Nanobody design against a Streptomyces carrier domain-containing protein

The target is a carrier domain-containing protein from Streptomyces, possibly one domain of it: MDHRWIRSLLDGLVEDQTIQTLCDRYDEYKDVPLRQVGLESVQVMGLVLRMESEFGKEIDYETFDLADVSTLTRAARYLGVD

The starting nanobody, numbered sequentially along the chain, is: EVQLVESGGGLVQAGGSLGLSCSASGLTVGSDVMGWYRQAPGKQREFVARIYVLGGTKYADTVKGRFTISRDNAKNTVYLQMNSLKPEDTAVYYCSSTDGNDNTYWGQGTLVTVSS

Co-folded model of the target and the binder:
């Protein structure tokens, strides 16, 4: 599995080498909080917009739970790509 | 008990260089977000540099190109190499650690004085 969805989700929000490592070592890092690898609170709106534009998710910004995308495992489940 | 102990502070002339170290115990440096902050007299503590779990880094604009954060996971130590120092860099420098549960730990600080 090449995990291309990770780059689609995170490109421009964290460093490129971080994205590559997450793709290459997915099983090792899939449950690490994304904030620990560089996704800070200021990038979260970019993440939500990316989920809408790249994955077609309809997100209610008033009720959306950020914990649902706090790790790659949770984000994959939320997006239906696992 | 988590402890962070900074060292390497001192007096240095403007244009000079200085390396700071932060030795950690009670935590694993490679598993936390490690950072450096600084506080000048009468000012709020400000962000200087951060290194994330996978090695990505972030710097305050005022130090970009002059300061480098790094770590040695085997020694459980984080470093801040400071080059081209300016009097405005004079501050107490603090090491920080943030774990995956958003607990943040601080060291006691090391004083850096840059004379003109």
């Amino acid at each position: 599995m090449d995990h291309r969805w990770i780059r689609s989700l995170l490109d421009g929000l964290v460093e490129d080498q971080t994205i590559q490592t997450l793709c290459d070592r997915y099983d090792e890092y899939k449950d690490v909080p994304l904030r620990q690898v560089g996704l800070e609170s200021v990038q979260v709106m970019g993440l939500v917009l990316r989920m809408e534009s790249e994955f077609g998710k309809e997100i209610d910004y008033e009720t959306f739970d950020l914990a649902d995308v706090s790790t790659l495992t949770r984000a994959a489940r939320y997006l239906g790509v696992d | 008990e988590v402890q962070l102990v900074e060292s390497g502070g001192g007096l240095v002339q403007a244009g000079g260089s200085l390396g700071l170290s932060c030795s950690a115990s009670g935590l694993t440096v490679g598993s936390d977000v490690m950072g450096w902050y600084r506080q000048a007299p009468g000012k709020q503590r400000e962000f200087v540099a951060r290194i994330y779990v996978l090695g990505g880094t972030k710097y305050a604009d005022t130090v970009k190109g002059r300061f480098t954060i790094s770590r040695d996971n085997a020694k459980n130590t984080v470093y801040l190499q400071m080059n081209s120092l300016k009097p405005e860099d004079t501050a107490v420098y603090y090491c920080s650690s943030t774990d995956g549960n958003d607990n943040t730990y601080w060291g006691q600080g090391t004083l850096v004085t840059v004379s003109s």

All structures and outcomes here are predictions from a model, and none has been checked by experiment.

The Y52S+L54F mutant is expected to be a much weaker binder than the start, which stays the working design. In the binder's CDR2, Y52 lies against target Q36, V37, G38 and E40 and hydrogen-bonds to E40, while L54 sits among target T21, L22, Y29 and V37. The mutant has no reliable placement. Serine probably leaves a gap and phenylalanine may crowd its site, but the two effects cannot be separated.

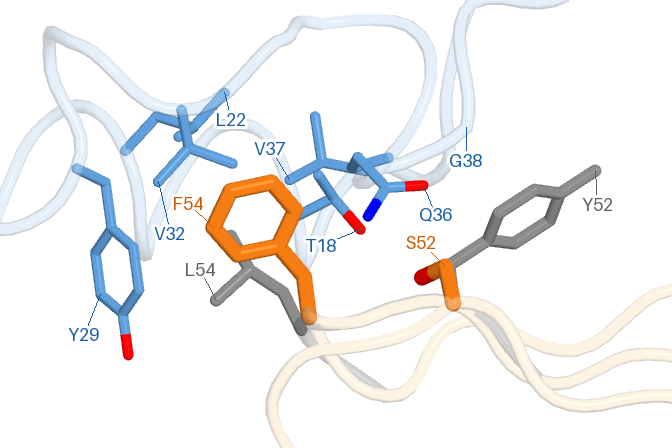
Y52S+L54F laid onto the earlier pose near target L22, Y29, Q36 and V37, with old side chains gray, new ones orange and target residues blue. Here and below, any dashes link polar atoms that lie close in one sampled model; the text goes by what most predictions agree on, which may be fewer bonds.

With V33L+G56T, the modelled interaction gets much weaker. Binder V33 in CDR1 rests on target Q36, and G56 in CDR2 only grazes target E15 and T18. Both swaps add bulk, but with no dependable pose the cause is unclear.

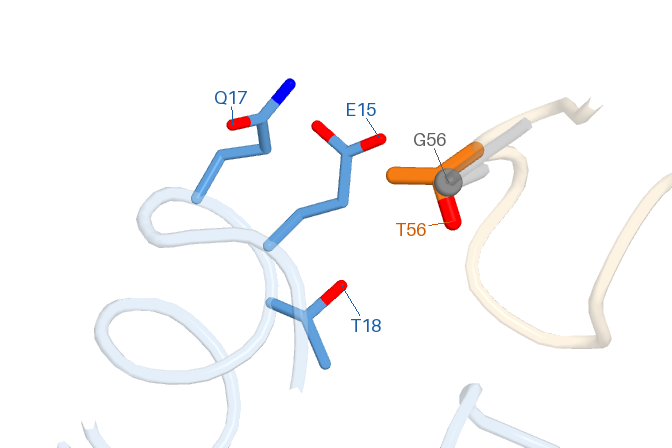
G56T beside target E15, Q17 and T18.

R50Y+L54I is far inferior by the score and cannot be placed with confidence. Binder R50 in CDR2 forms a salt bridge with target E40, which neutral tyrosine cannot reproduce. Isoleucine keeps position 54 hydrophobic but branches closer to the backbone, which may alter the fit.

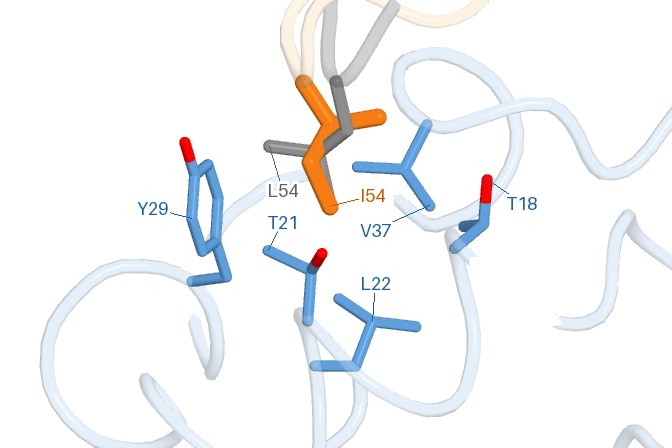
L54I among target T18, T21, L22, Y29 and V37.

R50N+G56H is also expected to be a much weaker binder, again without a trustworthy pose. Asparagine gives up the charge that pairs with target E40, and histidine adds a ring near target E15. Two poor results without R50 suggest that its salt bridge matters, though each includes a second swap.

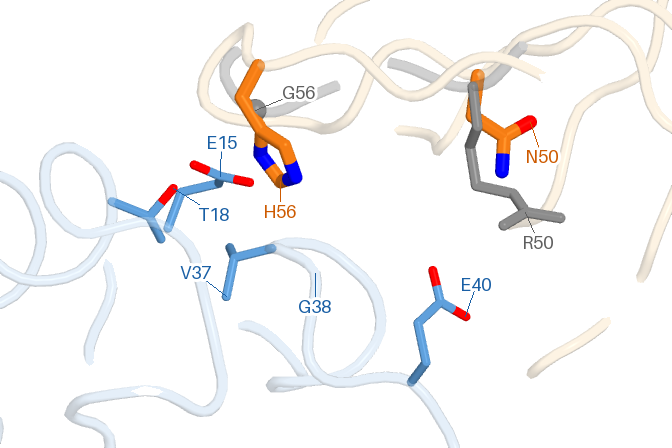
R50N+G56H with target E15, T18, V37, G38 and E40.

For V33L+T98V, the modelled interaction gets weaker. Binder V33 and CDR3 residue T98 both border target Q36, the latter only lightly. In the mutant, L33, V98 and D99 make backbone hydrogen bonds to Q36, but binder T57 and G100 lose theirs to target E15 and R35. The new bonds apparently do not make up for the rearrangement.

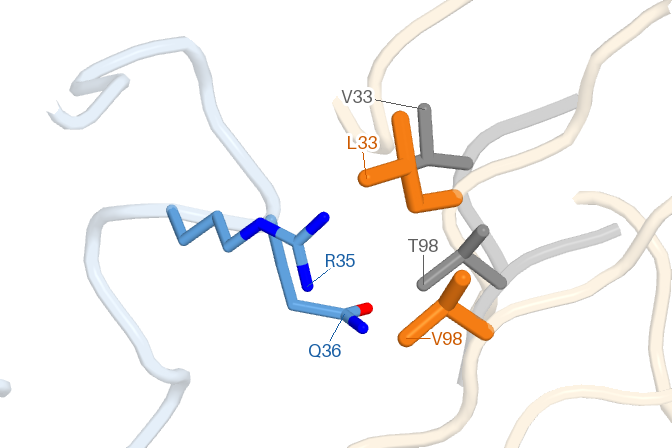
V33L+T98V next to target R35 and Q36.

D99I+G100A, in CDR3, is far inferior by the score. Binder D99 makes slight contact with target Q36, and G100 has its backbone bond to target R35. No convincing pose emerges, and replacing a polar residue and a flexible one together may reshape the loop.

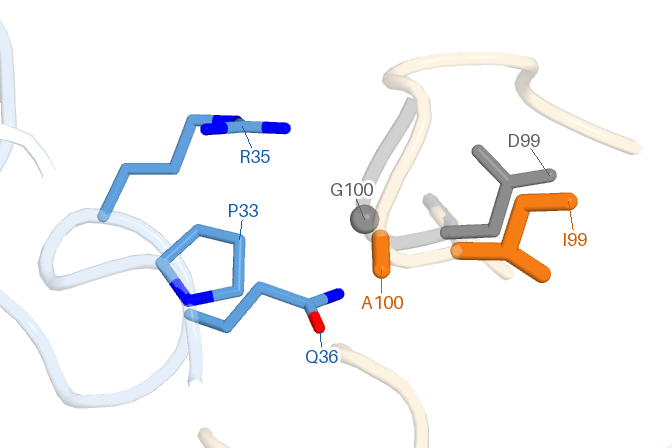
D99I+G100A near target P33, R35 and Q36.

The T98Y+G100Y mutant is expected to be a weaker binder. Y98 now leans on target R35, while Y100 reaches target P33 and keeps the backbone bond to R35. Binder S31 also gains a backbone bond to target Q36. These added contacts do not explain the decline, but they show that a ring can fit at position 100.

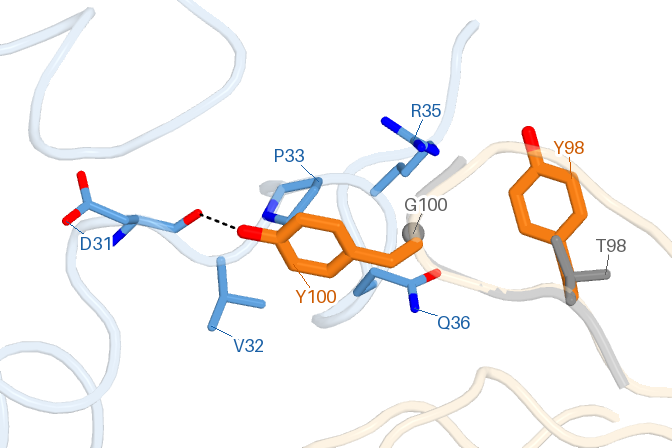
T98Y+G100Y with target D31, V32, P33, R35 and Q36.

Y52F+G56V is inferior by the score. F52 covers the same target residues as tyrosine but has no hydroxyl to bond with E40, and V56 presses against target E15. Binder K58 gains a salt bridge to E40 and S31 a backbone bond to target Q36, while T57 loses its bond to E15. Either swap could be responsible.

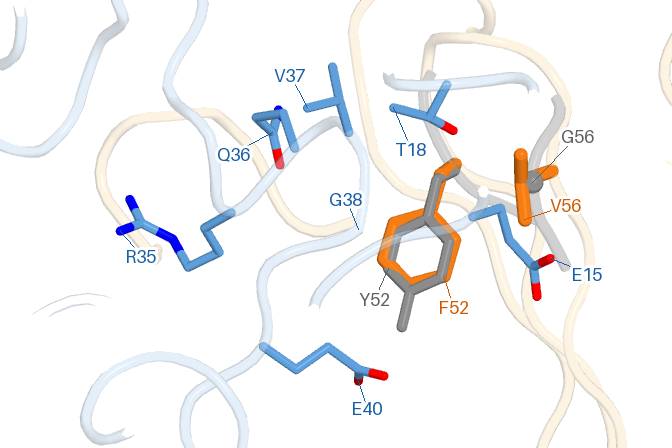
Y52F+G56V with target E15, T18, Q36, V37, G38 and E40.

With G56P+G100W, the modelled interaction gets stronger, and this mutant becomes the working design. Where glycine offered only backbone, W100 spreads across target D31, V32, P33 and Q36 while keeping the bond to R35. P56 meets target E15, binder K58 pairs with target E40, and T57 loses its bond to E15. Similar CDR2 changes appear in Y52F+G56V without a gain, so the broad tryptophan ring is the likelier cause, although it is not tested alone.

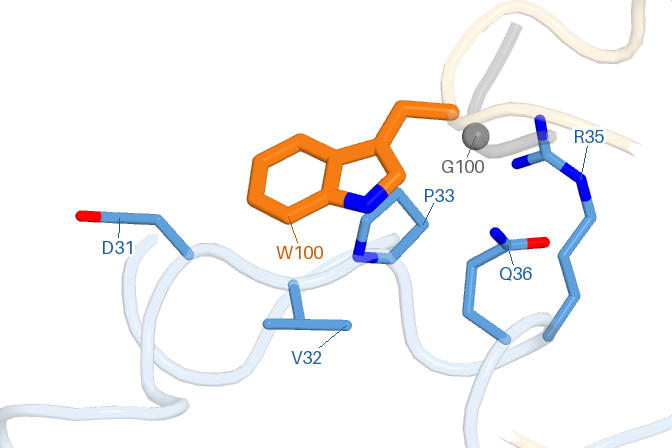
G100W against target D31, V32, P33, R35 and Q36.

Y52F+P56S is expected to be a stronger binder than that working design, and both swaps are carried forward. F52 keeps the ring's contacts with target Q36, V37, G38 and E40 and drops the hydrogen bond, so the hydroxyl appears dispensable here. S56 touches target E15 as proline did, and binder L54 loses a contact with target T18. The contacts give no clear reason for the gain, though a small polar residue may suit the neighbourhood of a glutamate.

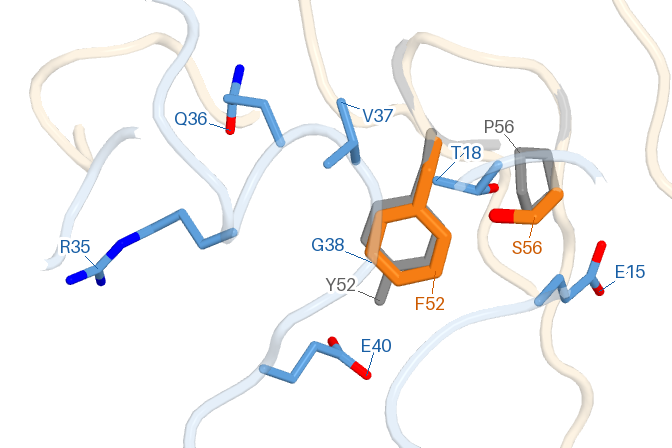
Y52F+P56S with target E15, T18, Q36, V37, G38 and E40.

F52L+D102R makes the modelled interaction much weaker. L52 retains only target V37 from the surface that the ring covered. In CDR3, binder D102 forms a salt bridge with target R35, and R102 replaces that attraction with two positive charges side by side. Binder S56 trades its packing against target E15 for a hydrogen bond, but lost coverage and repulsion probably dominate.

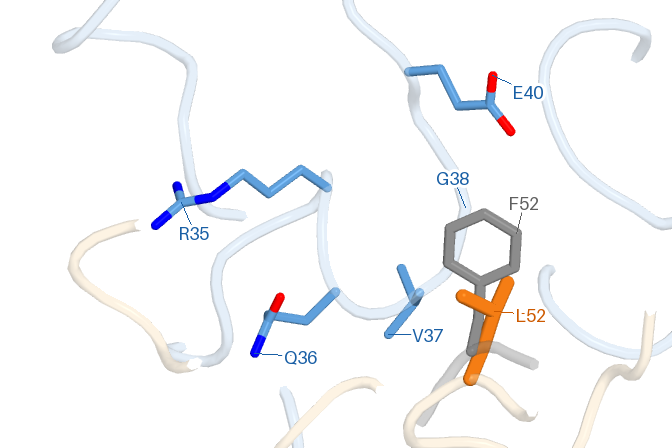
F52L beside target R35, Q36, V37, G38 and E40.

L54V+T57I is far inferior by the score, with no credible pose. Valine is shorter than leucine and may underfill the largely hydrophobic patch formed by target T21, L22, Y29 and V37. Binder T57 by now only brushes target E15, so position 54 is the more natural suspect.

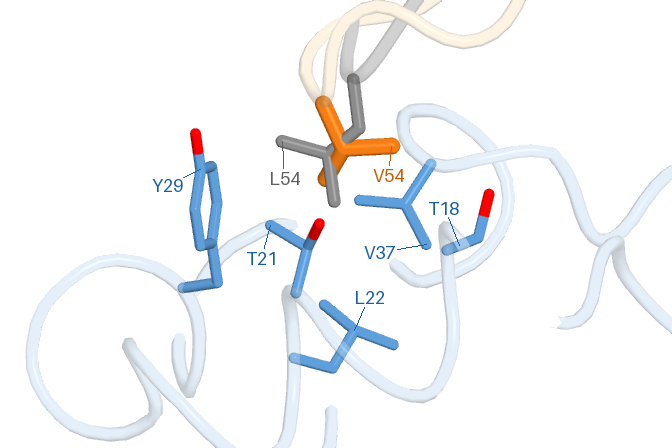
L54V facing target T18, T21, L22, Y29 and V37.

The L54I+W100L mutant is expected to be a much weaker binder and has no reliable placement. It changes the shape of the side chain in the L22 patch of the target and removes the flat ring lying over target D31, V32, P33 and Q36. Both swaps remain hydrophobic, which suggests that hydrophobicity alone is not enough.

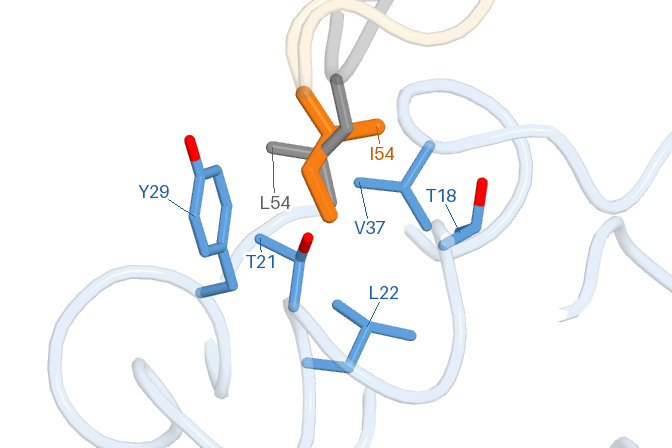
L54I surrounded by target T18, T21, L22, Y29 and V37.

With D32E+L54M, the modelled interaction gets weaker. E32 in CDR1 stays at the fringe of target Q36, as aspartate did, and M54 keeps leucine's contacts while adding target T18. Binder V33 and D99 gain backbone bonds to Q36, S31 loses its own, and W100 leaves target D31. Flexible methionine may cost more to hold in place, but the contacts do not settle the cause.

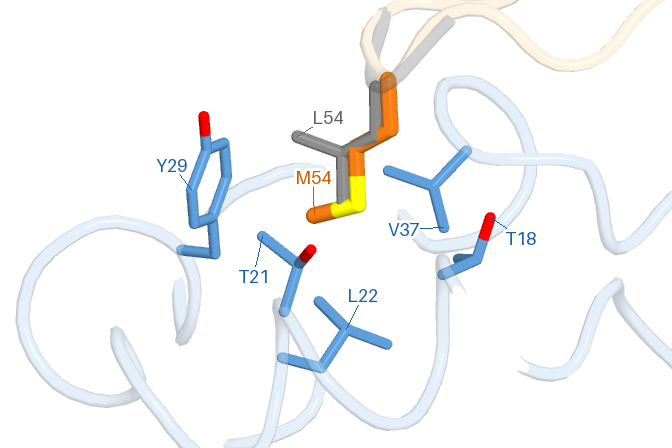
L54M among target T18, T21, L22, Y29 and V37.

D32N+V53I is superior by the score and becomes the working design. In CDR2, I53 keeps valine's contact and backbone-to-backbone bond with target Q36, and its extra carbon extends the packing to target V32 and V37. N32 still hardly meets Q36, though it removes a negative charge facing an acidic target. The shifts at binder S31, V33, D99 and W100 match those in D32E+L54M, so fuller packing or the lost charge is a more plausible explanation.

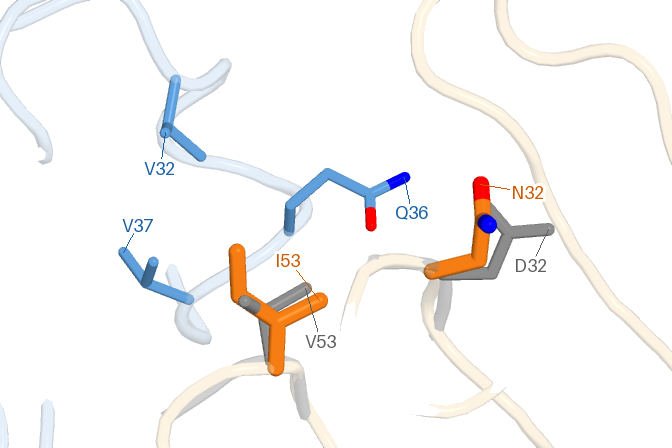
D32N+V53I with target V32, Q36 and V37.

L54D+D102W is expected to be a much weaker binder, and no dependable pose is found. Aspartate brings a charge to the hydrophobic patch around target L22 and V37, while tryptophan removes the salt bridge to target R35. Either change could be costly.

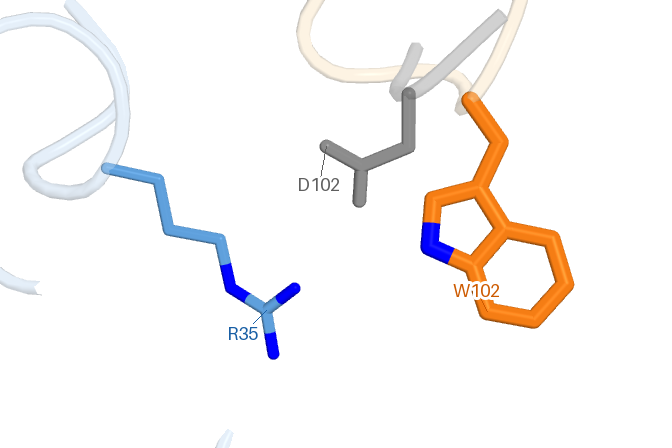
D102W laid onto the earlier pose beside target R35.

L54I+T57A is inferior by the score. I54 reaches all of leucine's partners plus target T18, and A57 remains marginal to target E15, while binder S56 loses its contact with E15. Isoleucine can therefore occupy the site, but touching more residues does not ensure a better fit.

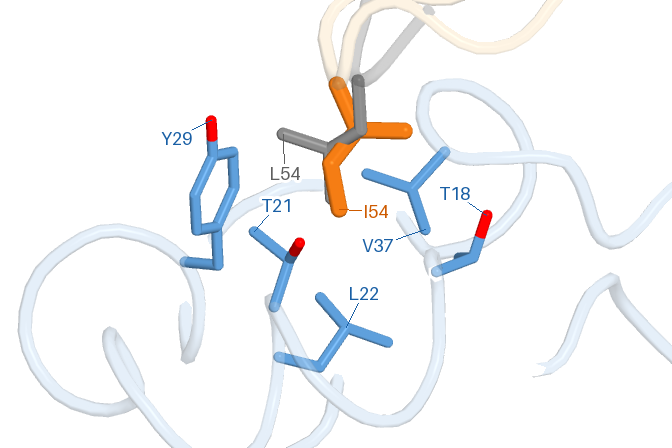
L54I alongside target T18, T21, L22, Y29 and V37.

For F52E+W100Y, the modelled interaction gets much weaker and the pose is unreliable. Glutamate replaces the ring at position 52 with a negative charge near target E40, where repulsion is likely. Tyrosine offers less surface than tryptophan to target V32, P33 and Q36. Since Y100 allows a pose in T98Y+G100Y, E52 is probably the larger problem.

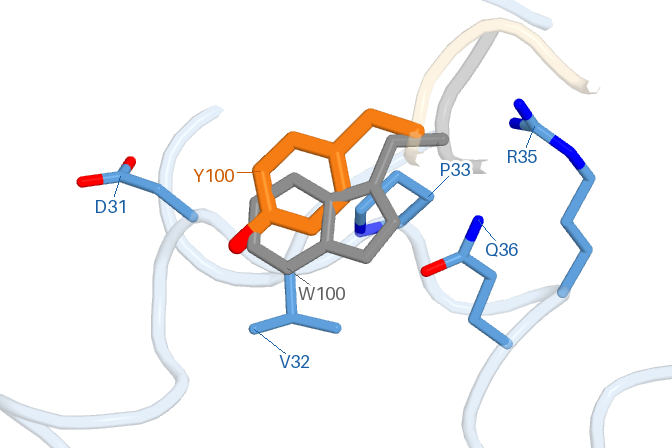
W100Y over target D31, V32, P33, R35 and Q36.

The best design overall carries D32N+Y52F+V53I+G56S+G100W. It is far superior to the start by the score, and its predicted interface is confident: EVQLVESGGGLVQAGGSLGLSCSASGLTVGSNVMGWYRQAPGKQREFVARIFILGSTKYADTVKGRFTISRDNAKNTVYLQMNSLKPEDTAVYYCSSTDWNDNTYWGQGTLVTVSS

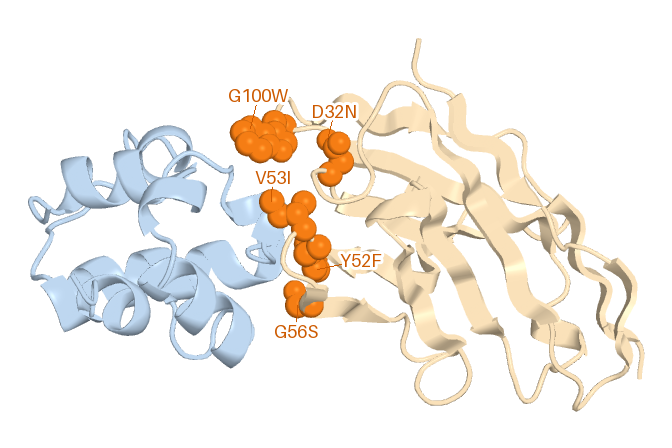
The final complex, with the target pale blue, the binder pale orange and side chains that differ from the start as orange spheres.

Against this target, the predictions favor a hydrophobic CDR2 supported by a large CDR3 ring. Binder position 52 suits an aromatic side chain over target Q36 through E40, position 53 an isoleucine reaching V32 and V37, and position 100 a tryptophan over V32, P33 and Q36. Leucine is preferred at position 54, against target T21, L22, Y29 and V37: every mutant replacing it fares worse, although each also carries another swap.

Around this core, the predictions favor positive R50 and K58 opposite target E40, negative D102 opposite target R35, and a small serine at position 56 beside target E15. Target Q36 is the hub for backbone hydrogen bonds, involving binder positions 33, 53, 98 and 99. They disfavor losing the ring at 52, shrinking W100, putting a charge at 54, removing the salt bridges at 50 or 102, and placing like charges next to target R35 or E40.